The binder, a nanobody, covers a patch of the bacterial proteic killer suppression protein made of the extended start of the chain, the short helix and loop that follow it, and an aspartate from near the far end. The patch is rich in arginine and offers exposed backbone for hydrogen bonding.

Target sequence: MIKSFRDRRTAAIARGTPSRKLPRDIQRTALKKLRQLEAATNLDDLRIPPGNRLEALRGNREGQHSIRINSQWRICFRFHDGDAHDVEIVDYH

Starting nanobody: EVKLVESGGGLVQPGGSLRLSCAASGFGFTIEYMAWYRQTPGKQRDLVADIDRDGSAKYGDSVKGRFTISRDNTKNTVYLQMNSLKPEDTAVYYCTAIFEDIDNPGRLFKSWGQGTQVTVSS

This is the structural model for those sequences.
Amino acid sequence: MIKSFRDRRTAAIARGTPSRKLPRDIQRTALKKLRQLEAATNLDDLRIPPGNRLEALRGNREGQHSIRINSQWRICFRFHDGDAHDVEIVDYH
Amino acid sequence: EVKLVESGGGLVQPGGSLRLSCAASGFGFTIEYMAWYRQTPGKQRDLVADIDRDGSAKYGDSVKGRFTISRDNTKNTVYLQMNSLKPEDTAVYYCTAIFEDIDNPGRLFKSWGQGTQVTVSS
């Protein structure tokens, strides 16, 4: 389950509310991916579908994972004890 | 910490009505969003209805026209009026809230209640 969001724009998308701070063309896909994250009980659940490209992050995001929304945008999060924390929609470009 | 307590579930005949309540308790928070979800065994939780802080409501397609969500901001309580109940409305109903702790502005948290059973059967 998702236990926390890093920012208001991510929380808005997760509840089905459009955000002016994000491109319109990613918001439906972002919501779909957030629903998958909500339903996950372990990290391996997120390897399907393979387009998620589940990745352990490094550097300044050490301890986080990401799943892709598209080639540019990702959902980043910390995952422990069956829950997702600090969930954030991030521009990777 | 915000704690959610649901009440008002039970057994009702088809065509009947129930009113669910969900009270958020705790200190030092503002509730941005409250919602009702429902779940049948082996399925994911489905959105039934939600309500934003300003009172704007959305409904799942299967409950539109039959269910009404409302909110009392002074009590941090959300209600679900369920009319014209059908056997397919039988589920565990969960309350959820998204809230902001006044000591952590900009970061939002999500809580779920324990659930209340609704059974629609003759």

At the outset, the binder's CDR3 lies along the target's first residues, with L108 and K110 hydrogen-bonded backbone to backbone with target F5 and K3. Salt bridges join binder E32 and E100 to target R8, binder D52 to target R15, and binder R107 to target D86.

Every structure and every outcome here is computed, not measured. Each round makes changes to the parent, the best design so far.

## Round 1: D101L

Binder D101, in CDR3, has no lasting contact with the target. Is the D101L variant going to bind worse?

Prediction: No, better, and it becomes the parent. The leucine makes no lasting contact either, so the contacts do not explain the gain.

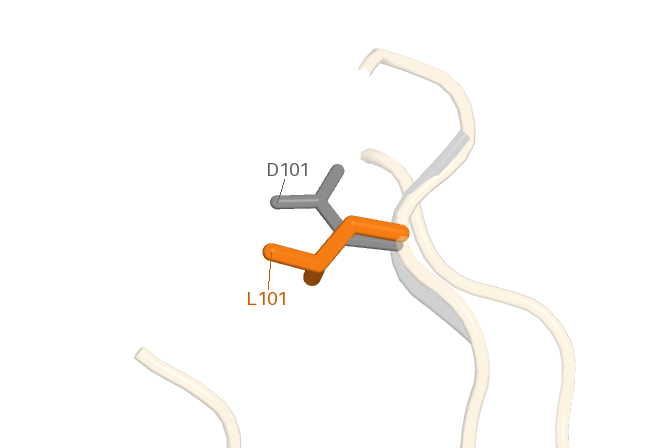
D101L, with the old side chain gray and the new one orange; target residues, blue in close-ups, are too distant to appear here. Throughout, dashed lines are the polar contacts of just the one model drawn; some don't hold up in repeat predictions, and the text doesn't count them.

## Round 2: K58A/F109N

Binder K58, in CDR2, grazes target R15 and T17, while F109, in CDR3, rests on target S4. Does K58A/F109N gain affinity?

Prediction: No, it reduces affinity sharply. A58 is out of contact, N109 only brushes target K3 and S4, and binder D52 loses its salt bridge to target R15. Lost ring packing and a looser hold on that arginine may both contribute.

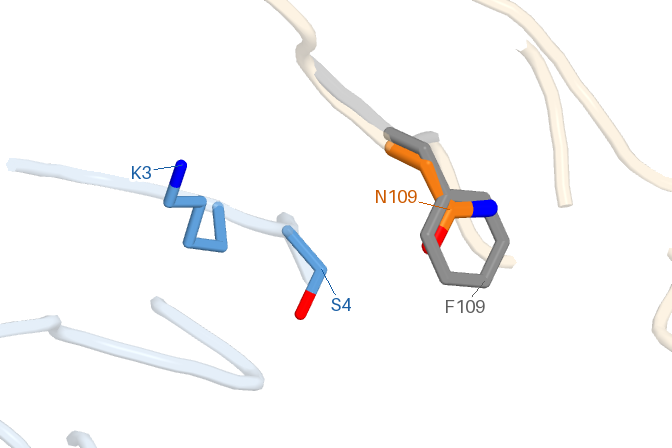
F109N beside target K3 and S4.

## Round 3: Y33R/R107S

Binder Y33, in CDR1, lies against target R15. R107, in CDR3, pairs with target D86 while sitting near the like charge of target R6. What does Y33R/R107S mean for binding?

Prediction: Greatly reduced binding. The variant cannot be placed reliably on the target. Putting one arginine beside another and removing a salt bridge are both plausible costs.

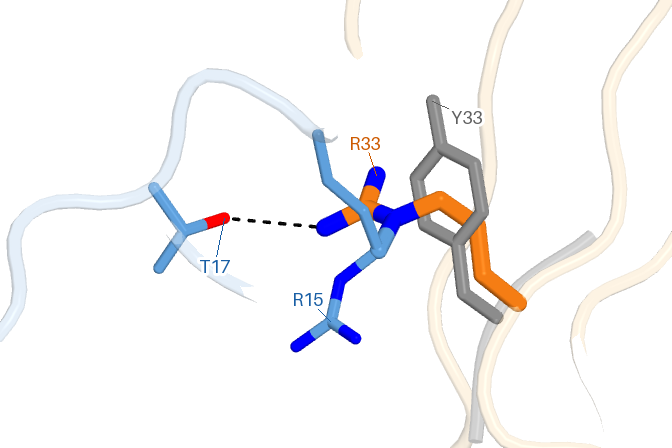
Y33R with target R15 and T17.

## Round 4: A57T/K110V

Binder A57, in CDR2, has no stable contact. K110, besides its backbone bond, leans on target F5 and forms a salt bridge with target E38. Is A57T/K110V going to bind worse?

Prediction: No, better, and both changes join the parent. V110 gives up the salt bridge but keeps the backbone bond and packs against target K3 and F5, while binder L108 loses its packing on target F5 and A11. T57 has no stable contact. Valine favors an extended backbone, which may suit this pairing, though its effect cannot be separated from the threonine's.

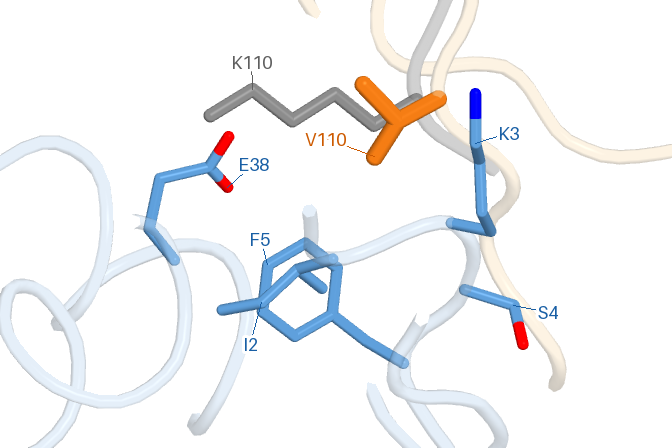
K110V among target I2, K3, S4, F5 and E38.

## Round 5: Y33V/I98L

Binder Y33 rests against target R15, and I98, in CDR3, just reaches target F5 and R15. Is Y33V/I98L a gain in affinity?

Prediction: No, affinity is about unchanged, and the parent stays. V33 still meets target R15, and L98 settles against target F5 and A11. However, R15 loses its salt bridge with binder D52 and now has the positive binder K58 nearby. Added packing may offset poorer charge pairing.

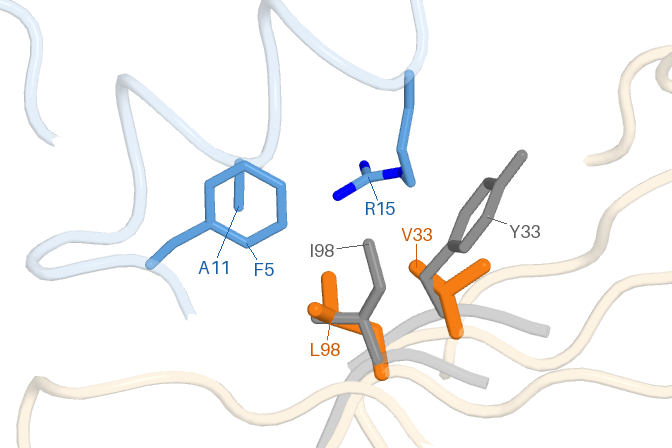
I98L and Y33V with target F5, A11 and R15.

## Round 6: K58S/G106H

In this parent, binder K58 hydrogen-bonds to the backbone of target R15, and G106, in CDR3, skims target R6 and D7. How does K58S/G106H affect binding?

Prediction: Much weaker binding. S58 loses the hydrogen bond, probably because serine is too short, and H106 still only skims the same residues. The loop may also miss glycine's flexibility.

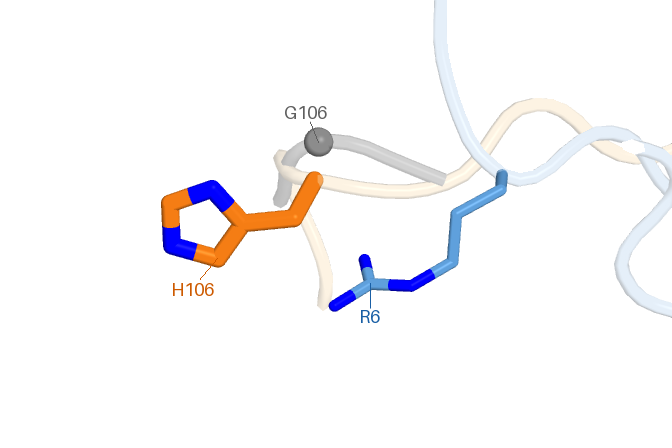
G106H next to target R6.

## Round 7: L108V/V110I

Alongside their backbone bonds, binder L108 packs against target R8, and V110 against target K3 and F5. Will L108V/V110I bind worse?

Prediction: Yes, far worse. The backbone bonds survive, but V108 meets target F5 in place of R8, and I110 loses the valine's packing. Shape seems to matter along this stretch, since both new side chains are still hydrophobic.

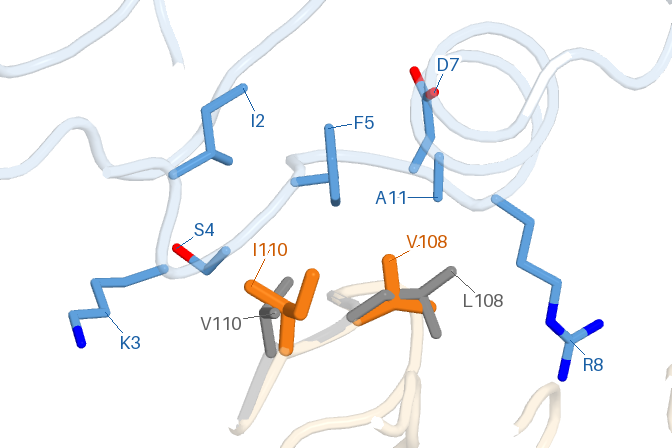
L108V and V110I with target residues including K3, F5, R8 and A11.

## Round 8: K58D

Binder K58 donates a hydrogen bond to the backbone of target R15. Is K58D a gain-of-affinity change?

Prediction: No, it reduces affinity. D58 has no lasting contact, although binder E32 gains a salt bridge with target R15. Aspartate is short and cannot donate to a backbone carbonyl, which likely outweighs the appeal of negative charge near a basic patch.

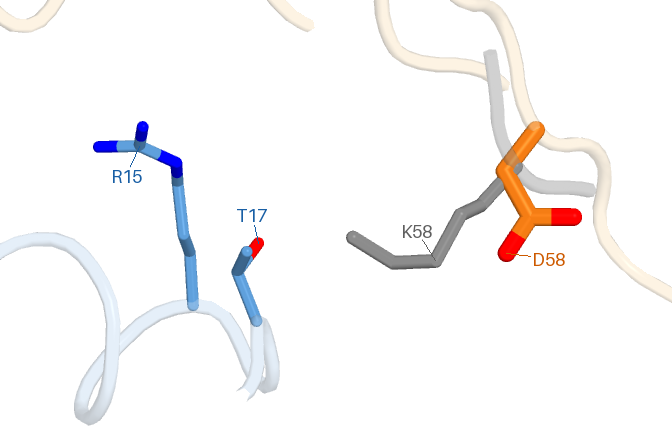
K58D with target R15 and T17.

## Round 9: D52L/V110A

Binder D52, in CDR2, forms a salt bridge with target R15, and V110 nestles against target K3 and F5. What is the consequence of D52L/V110A?

Prediction: Greatly reduced binding. L52 touches target R15 without balancing its charge, and A110 keeps only the backbone bond. Contacts shift elsewhere too: binder L108 regains packing on target F5 and A11, and framework W112 hydrogen-bonds to target E38, while binder R107 loses packing on target D86. The gains apparently cannot cover the losses.

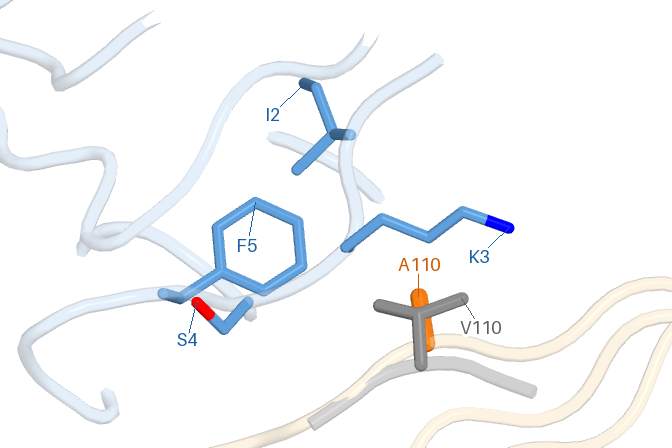
V110A beside target I2, K3, S4 and F5.

## Round 10: I98L

Binder I98 makes only glancing contact with target F5 and R15. Is I98L alone going to bind worse?

Prediction: Yes, far worse. L98 packs against both residues, so the contacts do not explain the drop. The same change was tolerated together with Y33V, suggesting that its effect depends on the side chain at binder position 33.

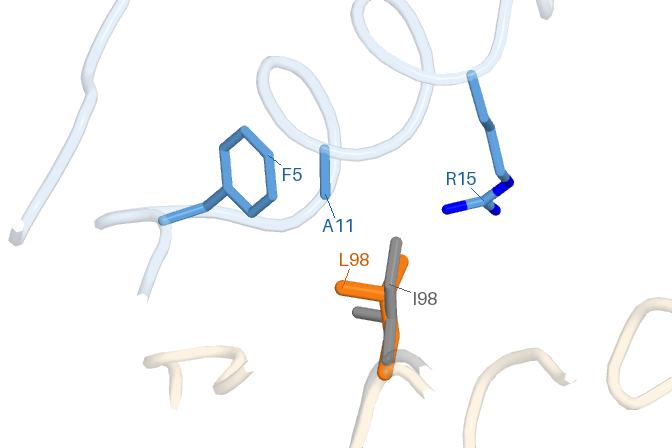
I98L with target F5, A11 and R15.

## Round 11: Y33L/G106A

Binder Y33 lies against target R15, and G106 lightly touches target R6 and D7. Does Y33L/G106A raise affinity?

Prediction: No, it lowers affinity. L33 merely grazes target R15, which loses its salt bridge with binder D52, and A106 brushes only target R6. That bridge also vanished in the variant carrying Y33V, so the tyrosine ring may help position the arginine.

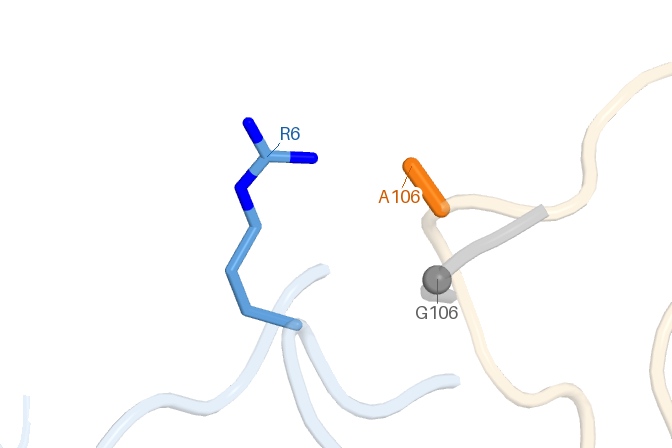
G106A near target R6.

## Round 12: G106Y/R107E

Binder G106 skims target R6 and D7. R107 packs against target R6 and D86, forming a salt bridge with the latter. What does G106Y/R107E do to binding?

Prediction: Much weaker binding. No dependable model of the complex emerges, so the new contacts are unknown. A bulky ring in place of glycine, next to a reversed charge, could disturb the loop's fit.

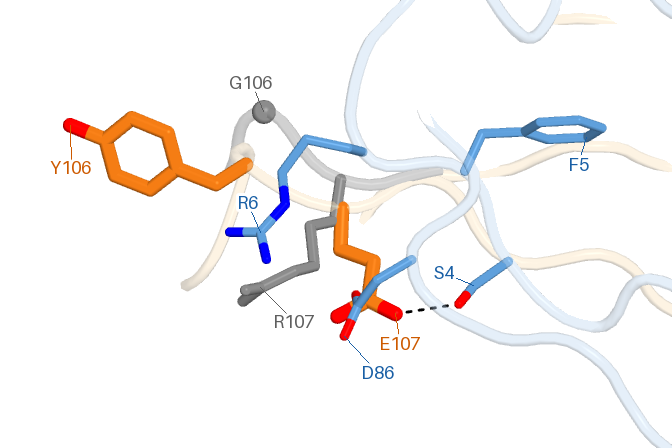
R107E and G106Y with target S4, F5, R6 and D86.

## Round 13: L108T

Binder L108 bonds to the backbone of target F5 and lays its side chain against target R8. Will L108T bind worse?

Prediction: Yes, far worse. T108 keeps the backbone bond but loses the packing, and binder R107 no longer packs against target D86. Threonine is probably too short and polar to cover the arginine's hydrocarbon stem.

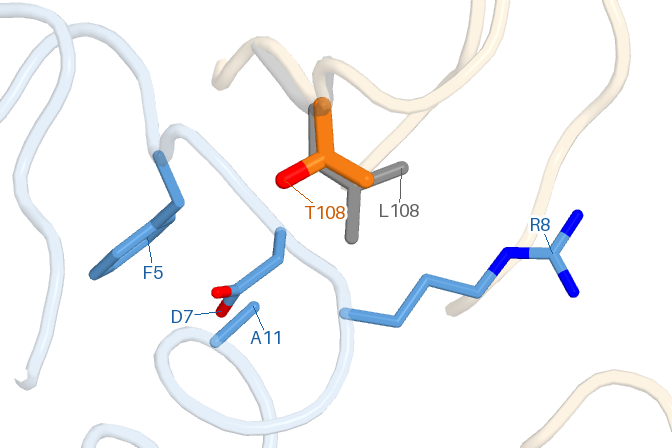
L108T among target F5, D7, R8 and A11.

## Round 14: V110L

Binder V110 fits against target K3 and F5. Is V110L a gain-of-affinity change?

Prediction: No, it reduces affinity sharply. L110 retains the backbone bond and the contact with target F5 but stops packing against K3, while binder L108 picks up target A11. The variants with isoleucine or alanine here also lost the K3 packing, which suggests a site sized for valine.

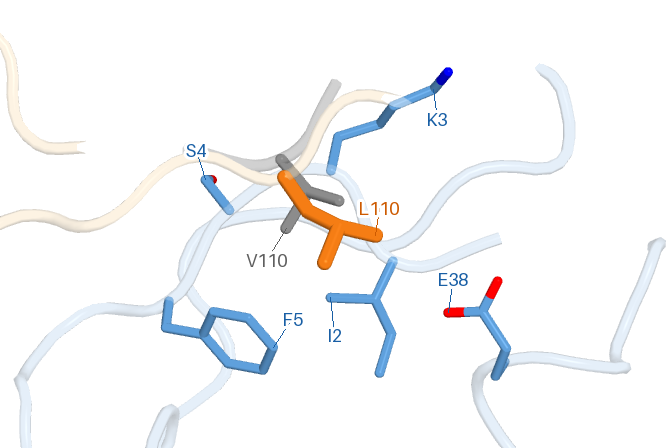
V110L with target I2, K3, S4, F5 and E38.

## Round 15: R107E

Binder R107 touches both the negative D86 and the positive R6 of the target. What is the binding consequence of R107E alone?

Prediction: Reduced binding. E107 swaps partners, forming a salt bridge with target R6 and facing the like charge of D86. Pairing with D86 appears to be worth more. The loss is smaller than in round 12, implying that G106Y added to the damage there.

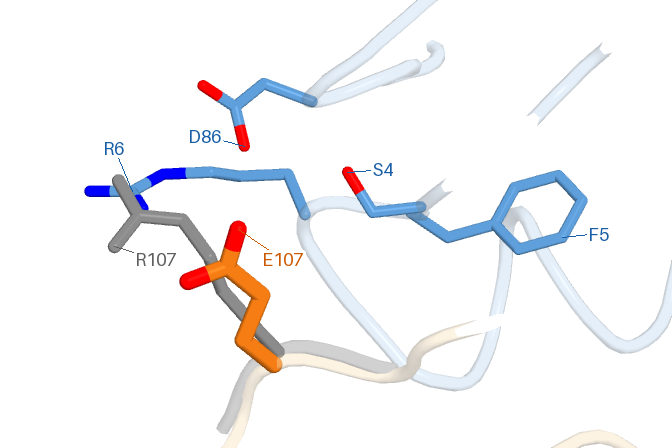
R107E with target S4, F5, R6 and D86.

## Round 16: Y33D/L108E

Binder Y33 and L108 rest against target R15 and R8, respectively. Is Y33D/L108E going to bind worse?

Prediction: Yes, far worse. The model finds no convincing placement for this variant. Although acids can pair with arginines, one or both of these positions seem to need a broad, uncharged packing surface.

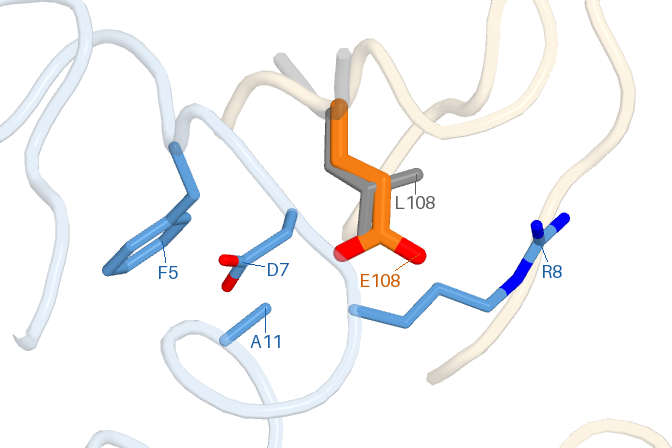
L108E, laid onto the parent's pose, with target F5, D7, R8 and A11.

## Round 17: K58R/F109Y

Binder K58 hydrogen-bonds to the backbone of target R15, and F109 sits on target S4. Does K58R/F109Y gain affinity?

Prediction: Yes, affinity improves, and both changes are kept. R58 bonds to the backbone of target G16 as well as R15, while Y109 preserves the packing on target S4. Arginine's broad hydrogen-donating head is a plausible reason, but neither change was tried alone.

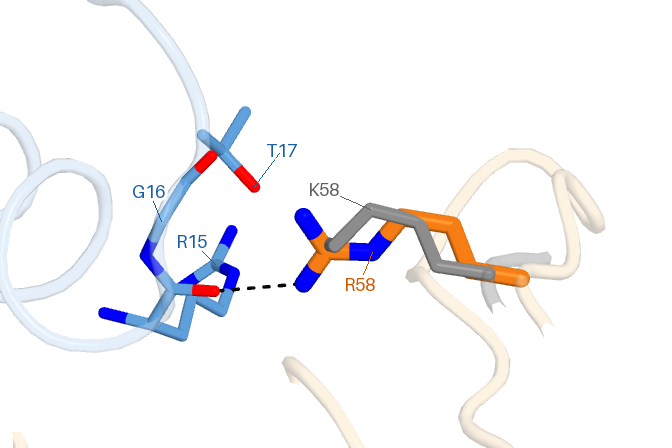
K58R with target R15, G16 and T17.

## What the target wants

The best design carries A57T/K58R/D101L/F109Y/K110V and is predicted to bind far better than the starting nanobody.

Final sequence: EVKLVESGGGLVQPGGSLRLSCAASGFGFTIEYMAWYRQTPGKQRDLVADIDRDGSTRYGDSVKGRFTISRDNTKNTVYLQMNSLKPEDTAVYYCTAIFELIDNPGRLYVSWGQGTQVTVSS

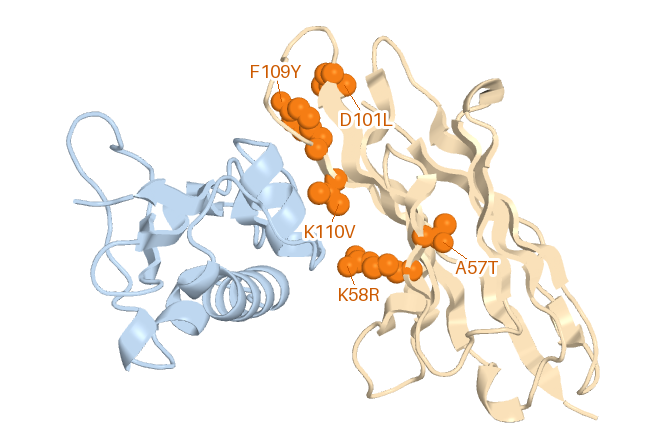
The final complex, with the target pale blue, the binder pale orange and the side chains that differ from the start as orange spheres.

The predictions favor a CDR3 that pairs with the backbone of target K3 and F5 and has closely fitted side chains: leucine at binder position 108 against target R8 and A11, an aromatic ring at 109 over target S4, and valine at 110 against target K3 and F5. Backbone pairing alone does not appear sufficient, since several much poorer variants keep it.

Around that core, they favor acids at binder positions 32 and 100 for target R8, aspartate at 52 and tyrosine at 33 for target R15, and arginine at 107 for target D86. Binder position 58 does best with a long hydrogen-bond donor that reaches the target's backbone. Leucine is preferred to aspartate at binder position 101, for reasons the contacts do not show.

On the binder, the predictions argue against shortening 58 or 108, resizing V110, reversing the charge at 107 and making I98L by itself. Replacing G106 or putting a charge at 33 also looks unfavorable, though those changes were only tried alongside others.